Interviewer: Which surface does this 90-residue minibinder cover on its target, an ABM domain-containing protein from Sphingomonadaceae?

The target sequence is: MAIGAFVTLTPKVGAAAELLERTVDVIADVRTEPGNLMSVTLRDPDQPEKIFLFEIYRDQAAIAAHKVAAHSVEKGPAVHALFGEPLHTAWFETVDWPEDPRS

The starting binder is: MSLLDLLKKQQESLNGAIEQVEKLSKEKGDNFVLEFGYFKVEAKGKKKAQLYDYNGDSFSPKKLTVKEVLADLKELAKTAKKNIEEAEAQ

Predicted structure:
């Protein structure tokens, strides 16, 4: 059973473009994690200041590895510094799921 | 601060959190709150524990036992050690 995460990032006033740029950069590293099965950066046209992530991890160990990964430690603080509100994550368990959705 | 320094601080935080969870679990069972370095453990009863990162974001979709939180911390510590060894090999 894979684990889904829907993440909402809310930037400080005036920081949306920089937060997006830094988020896209770190998400490219996240996709290199063996346990990250999918990670997509999303925009809502009706909430253009916010940034959303949809991610799927293989299992709990994959989430753990993600949280302590070298790229998380290296790049995470600069991303976090741009948040105007705490990051919000909604967690999901997959019901039906392809073996490897990345193509 | 260097990447290696940051990784070592993360490892110190994990090792300290493990020691404190072991101590608190022995002393208080499944009812305690620990904030240690980059991690928070909140235990509010049997199978009502959660591990959080420094952003306040949880590590799992479900509440856990304290034993399961401790196991997760130990697995994180193994990964943190591996990351340090890789950085030192540069």
């Amino acid at each position: 059973m894979a684990i889904g995460a829907f993440v909402t990032l809310t930037p400080k006033v005036g920081a949306a473009a920089e937060l997006l740029e830094r988020t896209v950069d770190v998400i490219a590293d996240v996709r290199t994690e063996p346990g990250n099965l999918m990670s997509v950066t999303l925009r809502d046209p009706d909430q253009p200041e916010k940034i959303f992530l949809f991610e799927i991890y293989r299992d709990q160990a994959a989430i753990a590895a993600h949280k302590v990964a070298a790229h998380s430690v290296e790049k995470g603080p600069a991303v976090h510094a741009l948040f105007g509100e705490p990051l919000h994550t909604a967690w999901f368990e997959t019901v039906d799921w392809p073996e490897d959705p990345r193509s | 601060m260097s990447l290696l320094d940051l990784l070592k601080k993360q490892q110190e935080s994990l090792n300290g959190a493990i020691e404190q969870v072991e101590k608190l679990s022995k002393e208080k069972g499944d009812n305690f709150v620990l904030e240690f370095g980059y991690f928070k453990v909140e235990a509010k009863g049997k199978k009502k524990a959660q591990l959080y990162d420094y952003n306040g974001d949880s590590f799992s979709p479900k509440k856990l036992t304290v034993k399961e939180v401790l196991a997760d911390l130990k697995e994180l510590a193994k990964t943190a050690k591996k990351n340090i060894e890789e950085a030192e090999a540069q």

Designer: It covers a mostly helical stretch from target Q60 to H80, plus a neighbouring loop and strand bearing L87, T89, W91 and E93. Two binder helices meet the patch around target V68, while a binder loop reaches the strand. Every structure and outcome here is computed, so the verdicts reflect predictions rather than measured affinities.

Interviewer: With the starting binder as the current lead, what does N55D+F59K do?

Designer: Both sit in that loop. N55 hydrogen-bonds to target H80, while F59 lies against target K67 and makes a backbone hydrogen bond to target Q60. Predicted binding is weaker. No reliable pose emerges, though a lysine beside target K67 could bring charge repulsion.

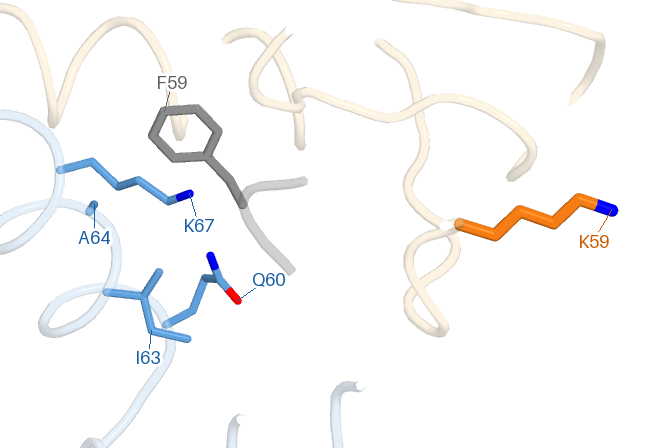
F59K is laid onto the earlier pose near target Q60, I63, A64 and K67, with the old side chain gray, the new one orange and target residues blue. Only one of the repeated predictions is pictured each time, with dashes for its possible hydrogen bonds; the text counts only contacts that most of the models share.

Interviewer: What about Y54A+K62N, in the same loop?

Designer: Y54 grazes target P77 and H80, and K62 forms a salt bridge with target E93. The pair is predicted to be harmless, leaving the current lead in place. Neither replacement holds a steady contact, and binder S58 loses its backbone hydrogen bond to target K67, so these interactions seem dispensable here.

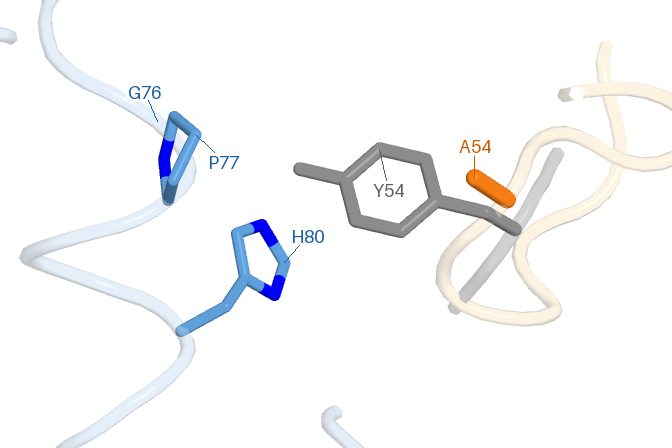
Y54A is shown with target G76, P77 and H80.

Interviewer: How does L6I+D53S fare?

Designer: L6, in the first helix, touches target V73, and D53, on the third strand, pairs with the charge of target K67. Predicted affinity decreases sharply. The binder cannot be placed with confidence. Serine cannot form that salt bridge, a plausible cause, but the isoleucine may contribute.

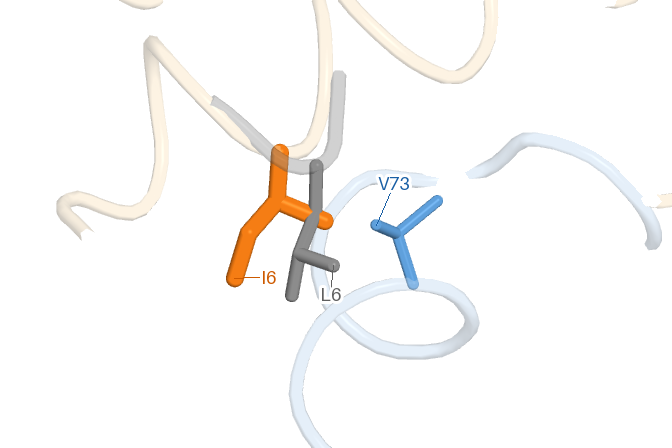
L6I is shown beside target V73.

Interviewer: And L7G+D53Y+N83V?

Designer: Besides D53, this changes L7, which rests against target A70 and V73, and N83 in the second helix, which hydrogen-bonds to the backbone of target V68. Predicted binding is far weaker, with no dependable pose. Three contacting side chains change together, and glycine may loosen the first helix, so no single edit takes the blame.

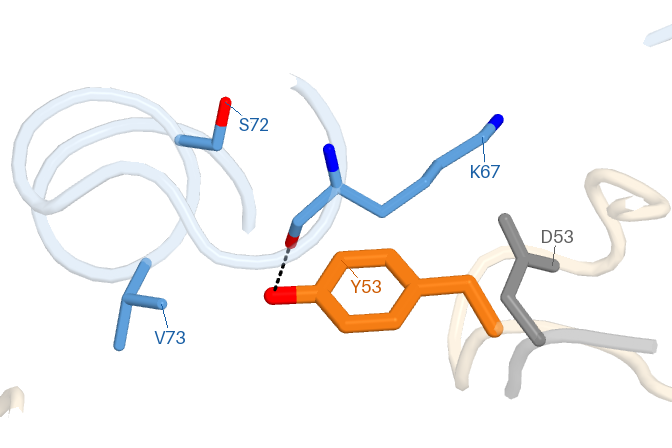
D53Y is shown with target K67, S72 and V73.

Interviewer: What happens with N55K+S60Y?

Designer: In the loop, N55 has its hydrogen bond to target H80, and S60 brushes target Q60 and W91. Predicted affinity is about unchanged, so neither edit is kept. K55 lies against target H80 and Y60 against target Q60. Binder F59 gains contact with target A64 but loses its backbone bond, so gains and losses may cancel.

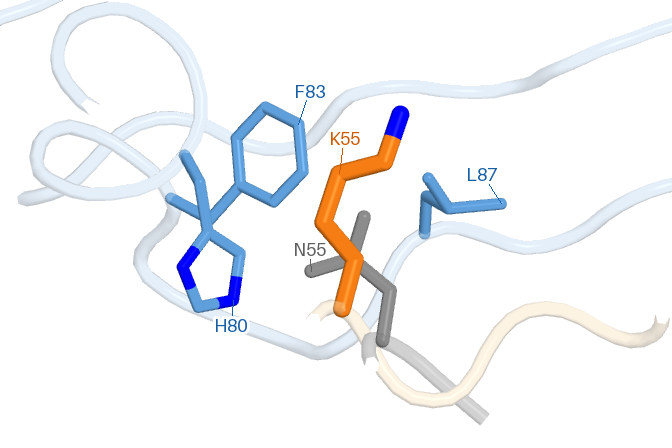
N55K is shown with target H80, F83 and L87.

Interviewer: What about F59V+E75V+L76M?

Designer: F59 meets target Q60 and K67. In the second helix, E75 has no steady partner and L76 touches target A64 and V68. Predicted affinity increases greatly, and this variant becomes the current lead.

V59 keeps its predecessor's contacts and adds target A64, V75 covers target A61 and A64, and M76 retains leucine's partners. Binder F39 now reaches target V68 and binder D72 hydrogen-bonds to target Q60, although binder S58 loses its bond to target K67. Nonpolar side chains probably suit this alanine-rich face, but the variant does not separate their contributions.

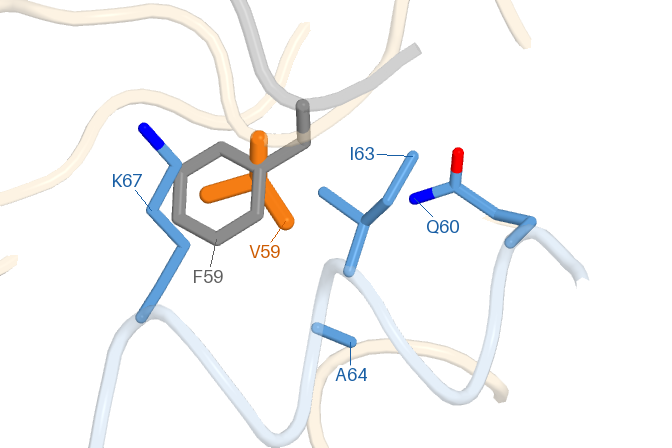
F59V is shown with target Q60, I63, A64 and K67.

Interviewer: From there, what does L7Y+D53N do?

Designer: L7 touches target A70 and V73, and D53 bridges to target K67. The pair is predicted to be harmful. Tyrosine keeps leucine's partners, but N53 only skims the lysine. Binder P61 gains target I63, while binder D57, V59 and T79 lose interactions. Asparagine is close to aspartate in size, so the missing charge is a reasonable suspect.

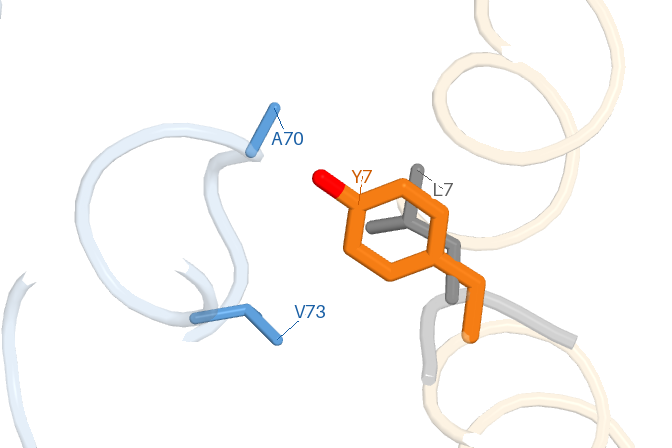
L7Y is shown beside target A70 and V73.

Interviewer: And L7I+N83P?

Designer: L7 has those same partners, while N83 bonds to the backbone of target V68 and touches target A70. Predicted binding weakens. I7 preserves the contacts, but P83 merely grazes target A70. Proline cannot donate the hydrogen bond and may distort the helix, making it the likelier cause.

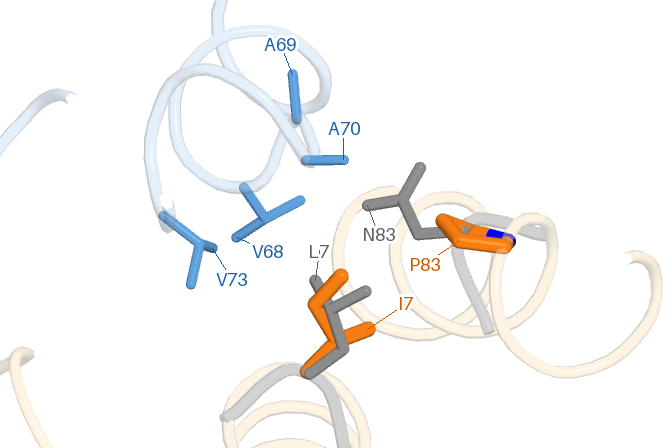
L7I+N83P is shown with target V68, A69, A70 and V73.

Interviewer: How does L14F+D72N compare?

Designer: L14, in the first helix, scarcely reaches target V68. D72, in the second, hydrogen-bonds to target Q60 and touches target A64. The edits are predicted to be harmless, and the current lead stays. F14 settles against target V68 as binder F39 loses that contact. N72 keeps the hydrogen bond, suggesting that this bond needs no charge.

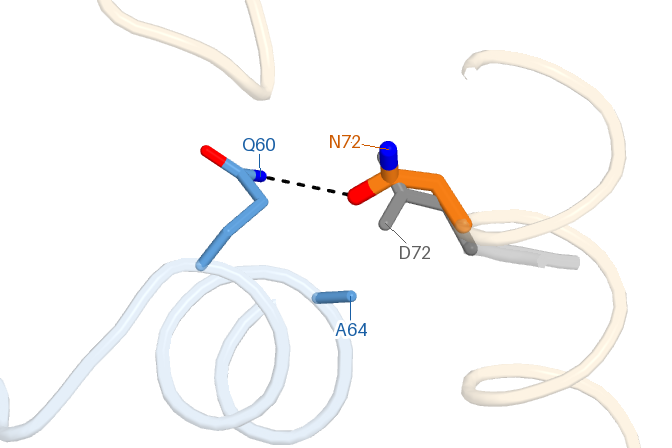
D72N is shown with target Q60 and A64.

Interviewer: What comes of D57P+K63P?

Designer: In the current lead's loop, D57 touches target L87 and K63 has no lasting contact. Predicted binding is stronger, so both edits carry forward. P57 still meets target L87, and P63 has no steady partner. The contacts do not explain the gain, though prolines might stiffen the loop in a suitable shape.

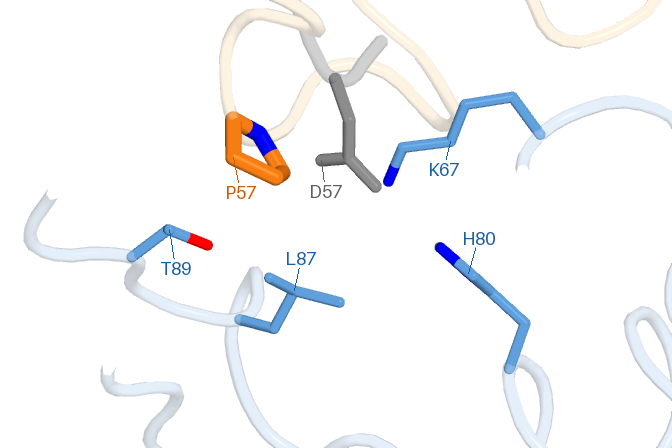
D57P is shown with target K67, H80, L87 and T89.

Interviewer: What does F39Y do alone?

Designer: F39, on the second strand, sits against target K67 and V68. The edit is predicted to be very harmful. Y39 keeps only a faint contact with target V68, and binder D53 loses its salt bridge to target K67. The added hydroxyl probably fits poorly in this close packing and disturbs the neighbouring charge pair.

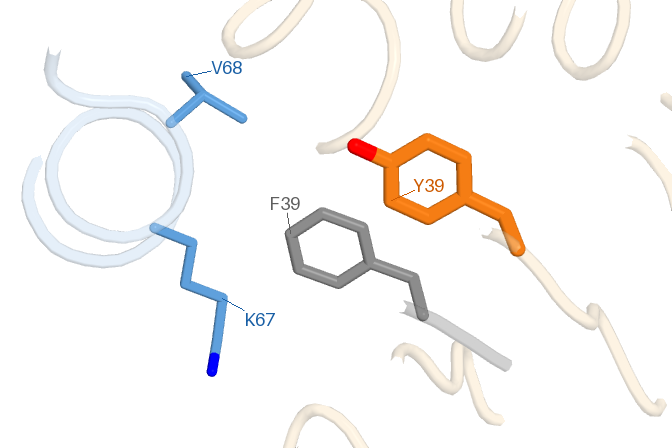
F39Y is shown beside target K67 and V68.

Interviewer: And M76L, which restores the starting residue?

Designer: M76 lies against target A64 and V68. There is a large decrease in predicted affinity. Leucine touches both, yet binder V75 loses target A61, binder D72 loses its packing against target Q60, and binder K62 loses its salt bridge. Flexible, unbranched methionine may let the helix seat better, so its value shows in its neighbours' contacts.

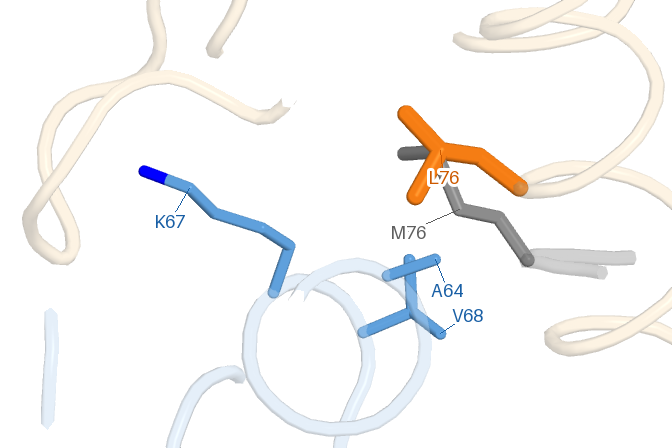
M76L is shown with target A64, K67 and V68.

Interviewer: What about P57R+V75I?

Designer: P57 touches target L87, and V75 covers target A61 and A64. Predicted binding is much weaker. R57 keeps the contact, but I75 retains only target A61. At target H80, a hydrogen bond from binder N55 appears and packing by binder Y54 disappears. A looser loop or excess bulk against the alanines could be responsible.

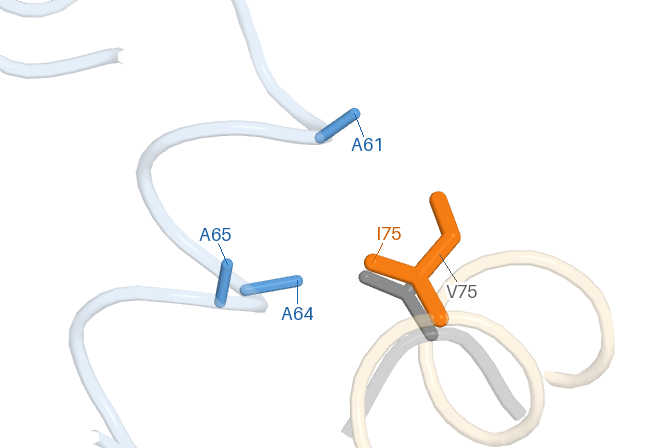
V75I is shown with target A61, A64 and A65.

Interviewer: How does L64Q fare?

Designer: Binder L64 is a loop residue without a steady target contact. The edit is predicted to be helpful and joins the current lead. The glutamine just brushes target Q60, while binder L6 loses target V73. That hardly explains the gain, although a polar side chain may suit this loop position better.

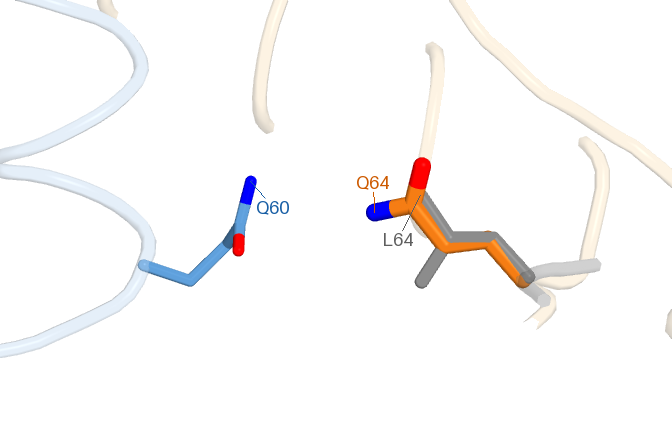
L64Q is shown near target Q60.

Interviewer: What happens with V59T+S60A?

Designer: At this point V59 touches target K67, and S60 only skims target Q60 and W91. Predicted affinity increases, making this variant the current lead. T59 keeps the lysine contact and regains the backbone hydrogen bond to target Q60, while A60 makes one to target W91. Since both bonds involve backbone, these small side chains may help by letting the loop settle.

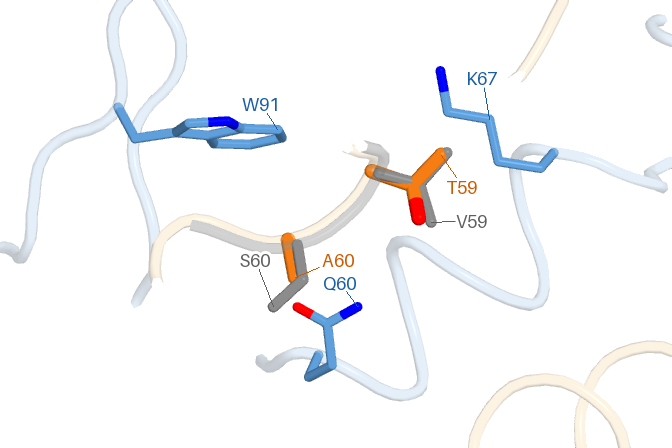
V59T+S60A is shown with target Q60, K67 and W91.

Interviewer: And A60V?

Designer: Binder A60 holds that backbone bond to target W91. Predicted affinity decreases steeply. The binder adopts a different pose, with V60 against target P86. Tyrosine is tolerated here in an earlier variant, so size alone is an unlikely explanation. Valine's branching next to the backbone may disfavor this loop shape.

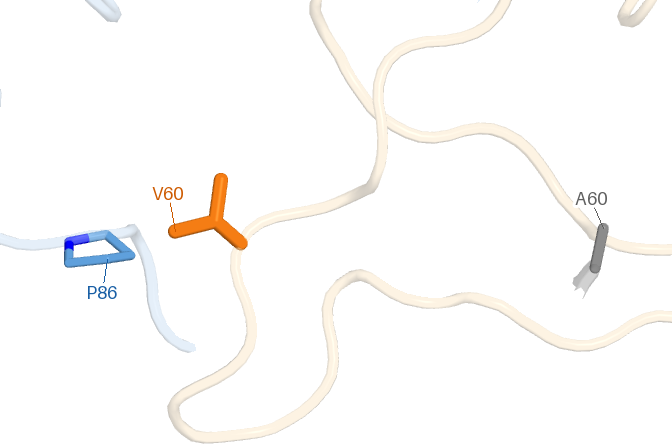
A60V is shown near target P86, with the old binder laid onto the new pose.

Interviewer: What does N55S+D72N+V75L do?

Designer: N55 now lightly touches target P86, D72 meets target Q60 and A64, and V75 spans target A61, A64 and A65. The combination is predicted to be very harmful, and no trustworthy pose results. D72N and another edit at binder position 55 each appear in harmless variants, so suspicion falls on the larger leucine, without isolating it.

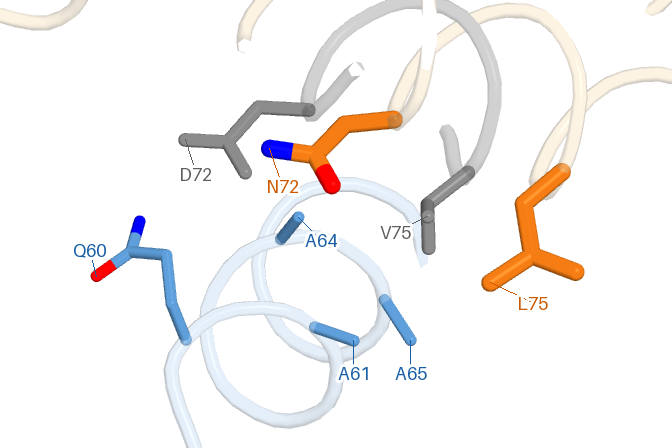
D72N+V75L is shown with target Q60, A61, A64 and A65, with the variant laid onto the earlier pose.

Interviewer: What about N83V by itself?

Designer: N83 hydrogen-bonds to the backbone of target V68 and touches target A70. Predicted binding is far weaker. The pose changes, and V83 finds no stable contact. Valine's side chain cannot hydrogen-bond, which suggests that the asparagine helps fix this end of the helix on the target.

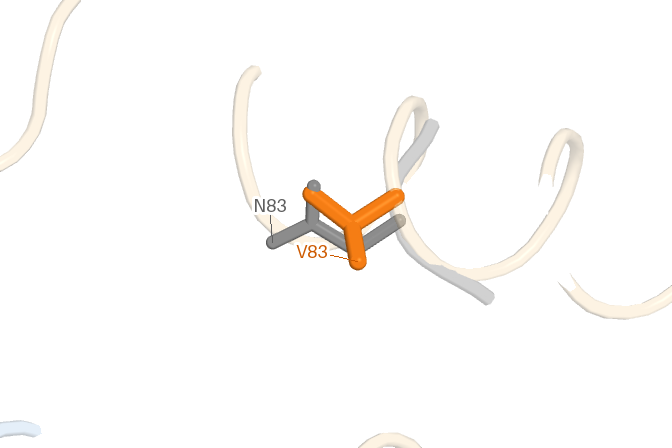
N83V is shown with the old binder laid onto the new pose and no target residue close enough to draw.

Interviewer: Which design comes out best overall?

Designer: The one carrying D57P+F59T+S60A+K63P+L64Q+E75V+L76M. Its predicted binding is far stronger than the starting binder's, and its interface is modelled with confidence.

Its sequence is: MSLLDLLKKQQESLNGAIEQVEKLSKEKGDNFVLEFGYFKVEAKGKKKAQLYDYNGPSTAPKPQTVKEVLADLKVMAKTAKKNIEEAEAQ

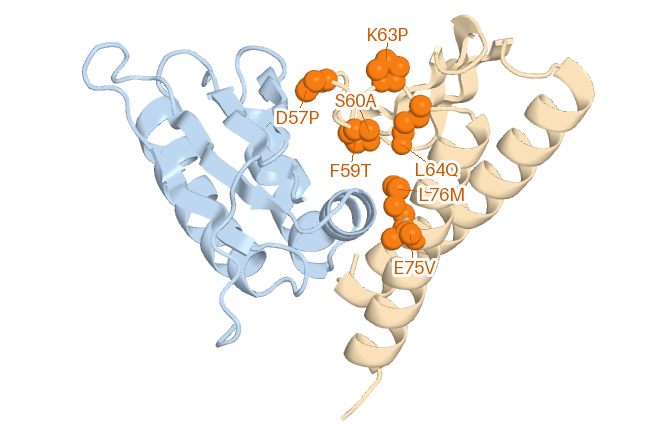
The whole final complex is shown with the target pale blue, the binder pale orange and side chains that differ from the start as orange spheres.

Interviewer: What does this target want from a binder?

Designer: The predictions favor closely fitted nonpolar side chains over target A61, A64, A65 and V68, with valine at binder position 75, methionine at 76 and phenylalanine at 39. Binder L7 extends that cover to target A70 and V73. Around this patch, they favor polar partners: binder D53 for target K67, binder N83 for the backbone of target V68, and a hydrogen-bonding residue at binder 72 for target Q60.

In the binder loop, they favor prolines at 57 and 63 together, glutamine at 64, and threonine and alanine at 59 and 60, with backbone bonds to target Q60 and W91. Binder positions 54 and 62 appear more forgiving. The clearest things to avoid in the binder are tyrosine at 39, leucine at 76 and valine at 60 or 83. Combined edits also argue, less directly, against removing the charge at 53 or enlarging the valine at 75.